Biochemist: The target is a NUDIX hydrolase from Alphaproteobacteria: MKALGLPRRGNSLLVAEVRADDGRLKGVRPLGGSVAFGERVEDALIREFREELGVTVSVLGGPRVMENIFTHEGQVGHEVLFLFPVALPPGLFDGPERFVFHEDSGTACVARWCDLDGLDVPGGPDLFPAGLKARLRDAWDAEP

The starting design is an 87-residue minibinder: MVEFMMSVYRRYPKRFLQTLQLVLIQIGVSPELLNEFVAVATDPDATVADVRRFVEKLYREYLAPNPANAALLVSMLREAAAEEDNR

How does it sit on the target?

Structural biologist: Binder helix 2 lies against target residues Glu51, Leu53 to Val55, Leu92, Pro96, Phe99, Val100 and His102. Helix 3 meets target Pro96, Val100 and Ala108. All structures and binding changes here come from a model's assessment of each variant, computed rather than measured.

Biochemist: Each trial edits the best binder so far, which we'll call the reference. Binder Ala41, in helix 3, rests against target Val100. Is p.Ala41Met favourable or unfavourable for binding?

Structural biologist: Unfavourable, by prediction. Methionine still touches Val100 but finds no other partner, so its extra length may simply be hard to accommodate.

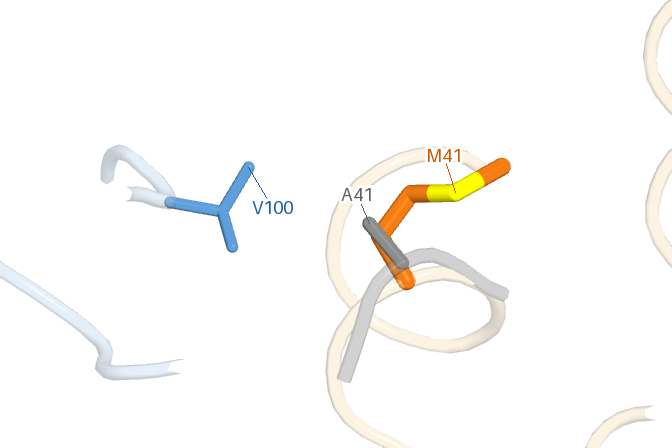
The p.Ala41Met edit beside target Val100, with the old side chain gray, the new one orange and the target blue. In every panel, a dashed line is a polar contact in that particular model; the description keeps to bonds found in a majority of the models.

Biochemist: Binder Gln21, in helix 2, contacts target Phe99 and Val100 and hydrogen-bonds to the Val100 backbone. Tell me if p.Gln21Ile compromises binding.

Structural biologist: Yes, predicted binding is severely compromised, and the binder can no longer be placed with confidence. Isoleucine is shorter and has no amide, so it probably cannot reproduce glutamine's combination of reach and hydrogen bonding.

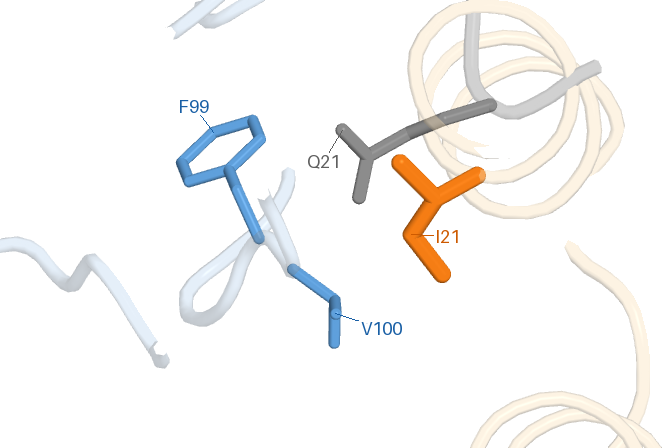
The p.Gln21Ile edit with target Phe99 and Val100.

Biochemist: Binder Lys14, in helix 2, leans on target His102. If the reference acquires p.Lys14Gly, which way does binding move?

Structural biologist: Downward, the model predicts. Glycine makes no lasting contact, although binder Ile25 picks up target Phe93. Uncovering His102 is a plausible cost, and glycine also tends to loosen helices.

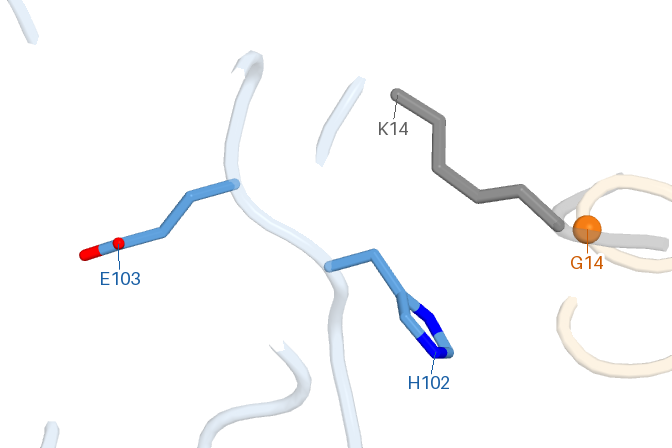
The p.Lys14Gly edit with target His102 and Glu103.

Biochemist: Binder Gln18, in helix 2, hydrogen-bonds to the backbone of target Glu51 and nestles against Leu53 and Gly54. Is p.Gln18Trp harmful or helpful to the complex?

Structural biologist: Very harmful in the prediction, which yields no reliable bound arrangement. The rigid indole is probably too bulky for a site so close to the target's backbone.

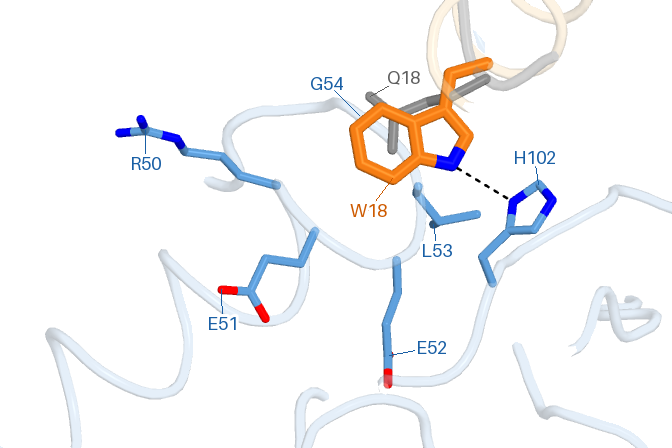
The p.Gln18Trp edit with target Arg50 through Gly54 and His102.

Biochemist: Back to binder Ala41, against target Val100. Could p.Ala41Ile boost affinity?

Structural biologist: No, it is expected to reduce it. Isoleucine keeps that contact, but binder Gln21 stops packing against Val100, and binder Thr42 loses target Ala108. With methionine also worse, this spot seems to suit a small side chain.

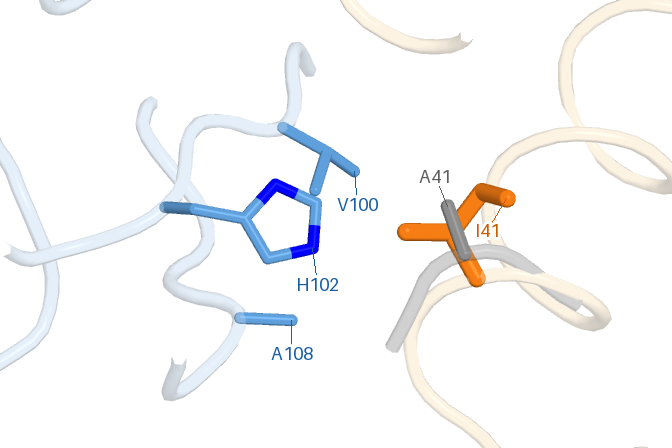
The p.Ala41Ile edit with target Val100, His102 and Ala108.

Biochemist: Binder Phe37, in helix 3, has no consistent contact with the target. Would p.Phe37Ile be a step backward?

Structural biologist: Yes, modelled binding worsens. Isoleucine makes no contact either. Binder Val38 gains target Arg98 and Phe99, but binder Gln21 and Thr42 lose their packing against target Val100, and Thr42 also leaves Ala108. A side chain branched near the backbone may alter how helix 3 sits.

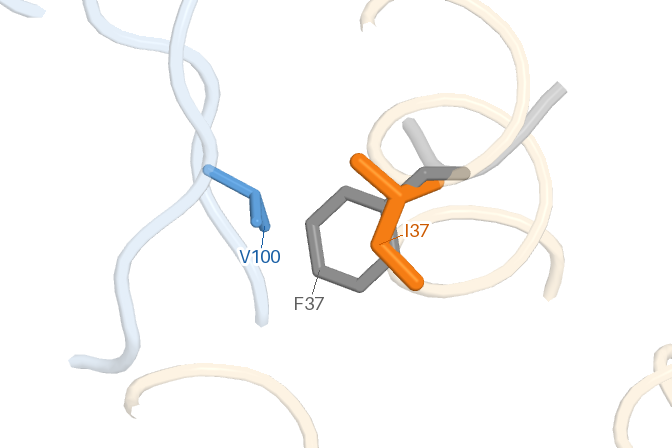
The p.Phe37Ile edit with target Val100.

Biochemist: Binder Gln26, in helix 2, touches target Leu92. Is p.Gln26Arg favourable or unfavourable?

Structural biologist: Neither; it looks neutral in the model, so the reference stays. Arginine also touches Leu92, presumably because both side chains offer a stretch of methylene groups.

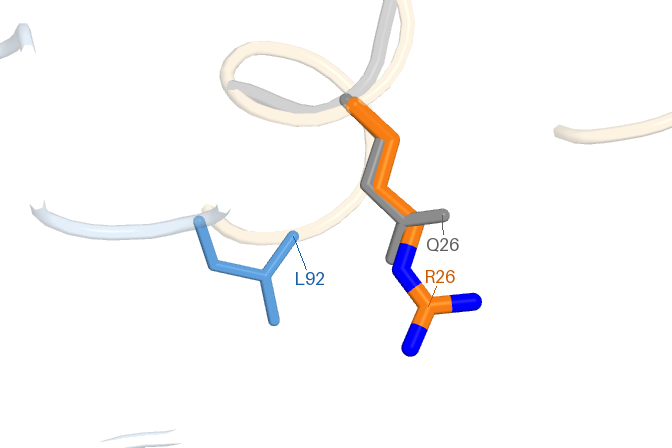
The p.Gln26Arg edit with target Leu92.

Biochemist: Binder Asn35, in helix 3, only grazes target Arg98. Tell me if p.Asn35Leu compromises binding.

Structural biologist: Yes, predicted binding suffers. Leucine grazes Arg98 just as lightly, so the contacts don't explain the drop.

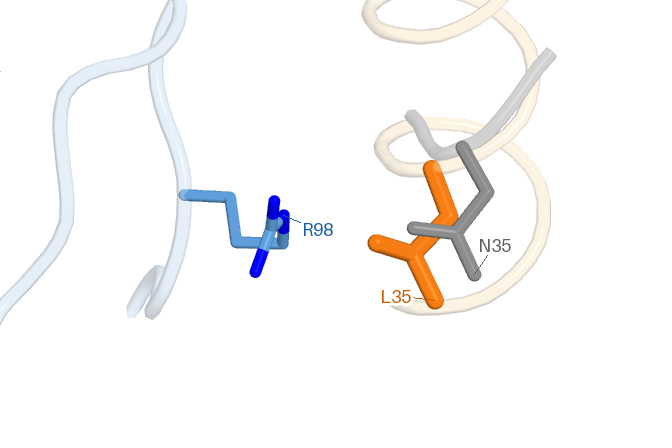
The p.Asn35Leu edit with target Arg98.

Biochemist: Suppose binder Phe37, still without a firm target partner, undergoes p.Phe37Met. Where would binding move?

Structural biologist: Probably nowhere; the prediction stays flat, and the edit isn't kept. Methionine brushes target Val100, binder Gln21 and Val38 stop packing against that valine, and Val38 gains target Phe99. Flexible, unbranched methionine may fill phenylalanine's space better than isoleucine does.

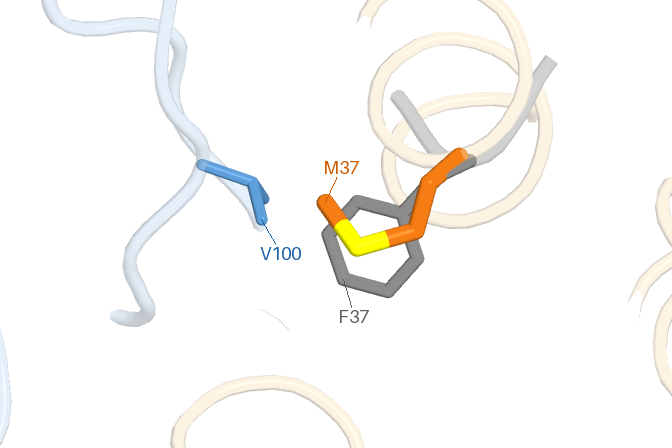
The p.Phe37Met edit with target Val100.

Biochemist: Binder Gln18 has its hydrogen bond to target Glu51 and its fit against Leu53 and Gly54. Is p.Gln18Asn harmful or helpful?

Structural biologist: Harmful, with a large predicted loss. Asparagine keeps the Glu51 backbone bond and adds one to target His102, but gives up Leu53 and Gly54. Taken with the tryptophan trial, this suggests the site needs glutamine's length and slimness, and hydrogen bonds alone aren't enough.

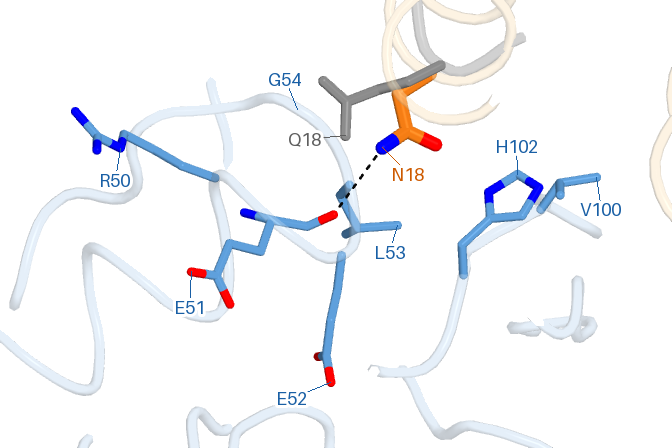
The p.Gln18Asn edit with target Arg50 through Gly54, Val100 and His102.

Biochemist: Binder Leu17, in helix 2, lies against target His102. Could p.Leu17Ile boost affinity?

Structural biologist: Yes, it is predicted to, and this variant becomes the reference. Isoleucine retains His102, while binder Phe37 now meets target Val100 and binder Val38 leaves it. Moving the side chain's branch point may let the two helices settle better around that valine.

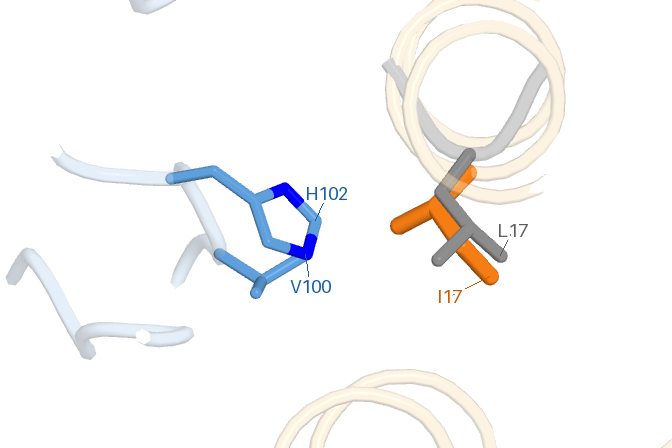
The p.Leu17Ile edit with target Val100 and His102.

Biochemist: Binder Ala39, in helix 3, makes no sustained target contact. Would p.Ala39Asp be a step backward?

Structural biologist: No, a predicted step forward, and it joins p.Leu17Ile in the reference. Aspartate forms a salt bridge with target Arg98. Binder Val38 also gains Arg98, and binder Ile17 reaches target Val100. Pairing with the arginine's positive charge probably helps secure helix 3.

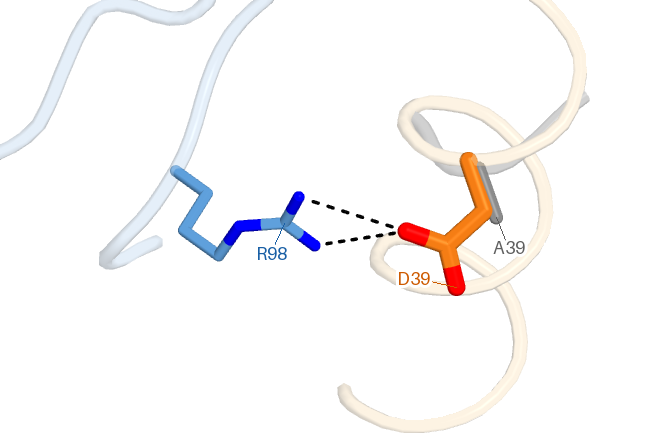
The p.Ala39Asp edit with target Arg98.

Biochemist: Binder Leu34, in helix 3, sits against target Pro96. Is p.Leu34Val favourable or unfavourable?

Structural biologist: Unfavourable, as computed. Valine only skims target Pro96 and Arg98, and binder Ile25 loses Pro96. The shorter side chain probably covers the proline ring less well.

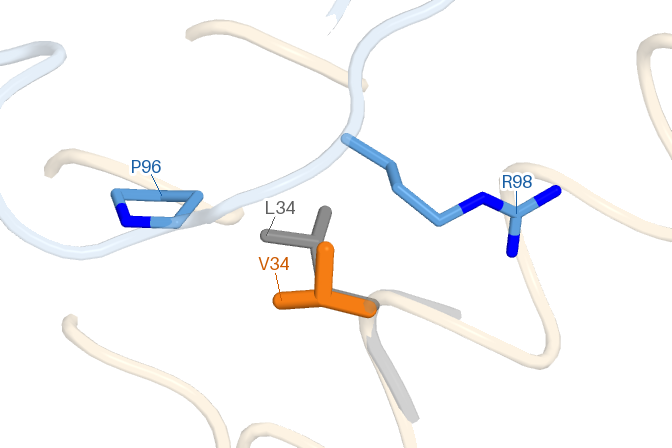
The p.Leu34Val edit with target Pro96 and Arg98.

Biochemist: So binder Leu34 stays on target Pro96. Tell me if p.Leu34Thr compromises binding.

Structural biologist: Yes, modelled binding weakens. Threonine loses Pro96 and makes only glancing contact with target Arg98. It is short and branched like valine, which again suggests insufficient reach.

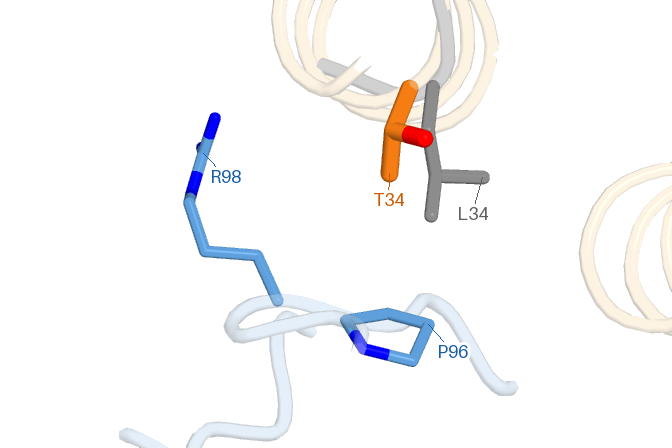
The p.Leu34Thr edit with target Pro96 and Arg98.

Biochemist: If the reference instead acquires p.Leu34Tyr at that same contact with target Pro96, which direction would binding take?

Structural biologist: It is expected to stay level, so leucine remains. Tyrosine covers Pro96 and hydrogen-bonds to the backbone of target Arg98. However, binder Val38 loses target Phe99, binder Thr42 loses target Ala108, and binder Arg15 comes near the likewise positive target Arg50. Those changes may cancel the new bond's benefit.

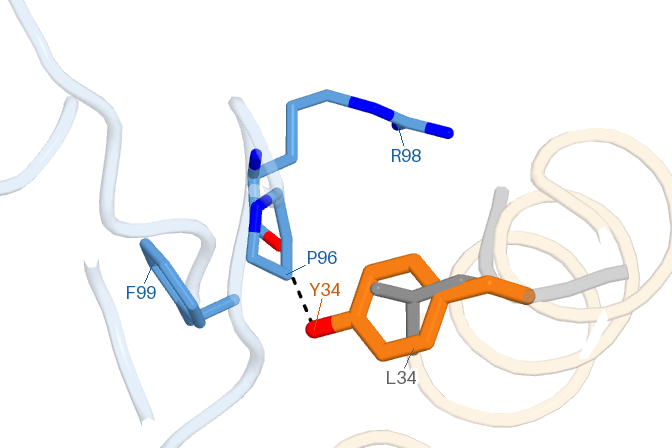
The p.Leu34Tyr edit with target Pro96, Arg98 and Phe99.

Biochemist: Binder Ile25, in helix 2, now sits among target Leu92, Phe93, Pro96 and Phe99. Is p.Ile25Leu harmful or helpful?

Structural biologist: Helpful, the model predicts, and it is carried into the reference. Leucine touches the same residues. Binder Gln18 adds a hydrogen bond to the backbone of target Glu52, while binder Leu22 loses target Phe93. Leucine's shape and greater preference for helices may seat helix 2 better on this hydrophobic patch.

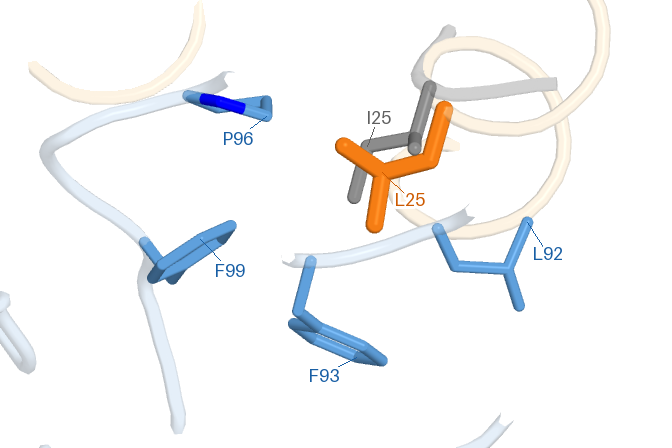
The p.Ile25Leu edit with target Leu92, Phe93, Pro96 and Phe99.

Biochemist: In this reference, binder Leu34 still contacts target Pro96. Could p.Leu34Val boost affinity here?

Structural biologist: No, predicted binding falls sharply. Valine keeps the Pro96 contact this time, so the contacts don't account for so large a loss. The cost of an edit can apparently depend on the surrounding sequence.

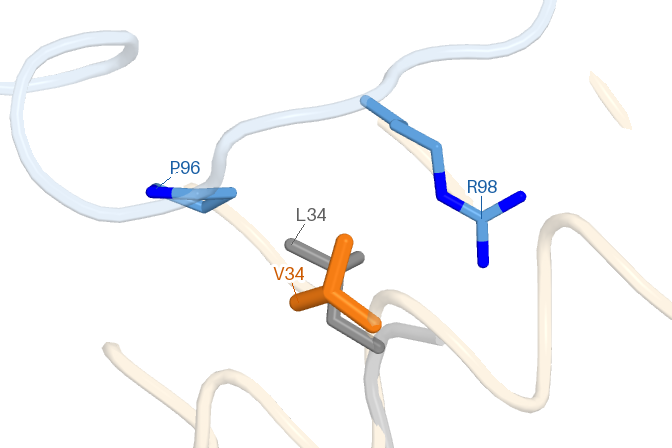
The p.Leu34Val edit with target Pro96 and Arg98.

Biochemist: Binder Gln21 now lies against target Phe99 and hydrogen-bonds to the Val100 backbone. Would p.Gln21Asn be a step backward?

Structural biologist: Yes, computed binding worsens greatly. Asparagine keeps the bond but rests on Val100 instead of Phe99, and binder Gln18 loses its bond to target Glu52. Binder Asn35 gains a hydrogen bond to target Arg98, and binder Val38 and Thr42 gain target Val100 and Cys109, respectively, without making up the loss. As with isoleucine, the side chain seems too short to serve both the backbone and Phe99.

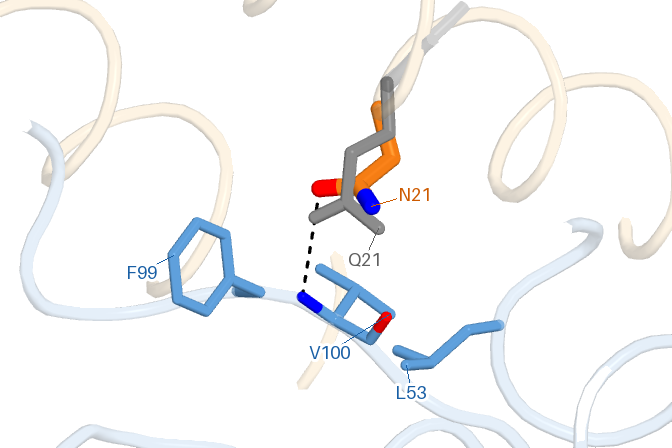
The p.Gln21Asn edit with target Leu53, Phe99 and Val100.

Biochemist: Which design ranks best overall?

Structural biologist: The one carrying p.Leu17Ile, p.Ile25Leu and p.Ala39Asp. It is predicted to bind far better than the start, and its interface is modelled with confidence.

Its sequence is: MVEFMMSVYRRYPKRFIQTLQLVLLQIGVSPELLNEFVDVATDPDATVADVRRFVEKLYREYLAPNPANAALLVSMLREAAAEEDNR

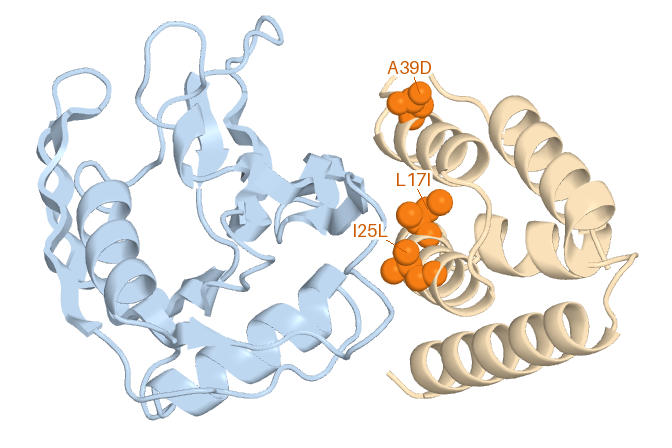
The whole final complex, with the target pale blue, the binder pale orange and the side chains that differ from the start as orange spheres.

Biochemist: What does this target want from a binder?

Structural biologist: On helix 2, the predictions favour glutamine at binder positions 18 and 21. The first bonds to the backbone of target Glu51 and Glu52 while touching Leu53 and Gly54; the second bonds to the backbone of target Val100 while touching Phe99. Around them, they favour binder Leu25 in the hydrophobic patch, Ile17 against target Val100 and His102, and Lys14 over that histidine.

On helix 3, they favour aspartate at 39 to pair with target Arg98, a small alanine at 41 against target Val100, and enough reach at 34 to cover target Pro96, from leucine or tyrosine. Methionine at binder position 37 and arginine at 26 look tolerable, at least in the starting design.

They argue most strongly against replacing binder Gln18 or Gln21, even with asparagine, and against short, branched residues at 34. They also disfavour extra bulk at 41, glycine at 14, leucine at 35 and isoleucine at 37.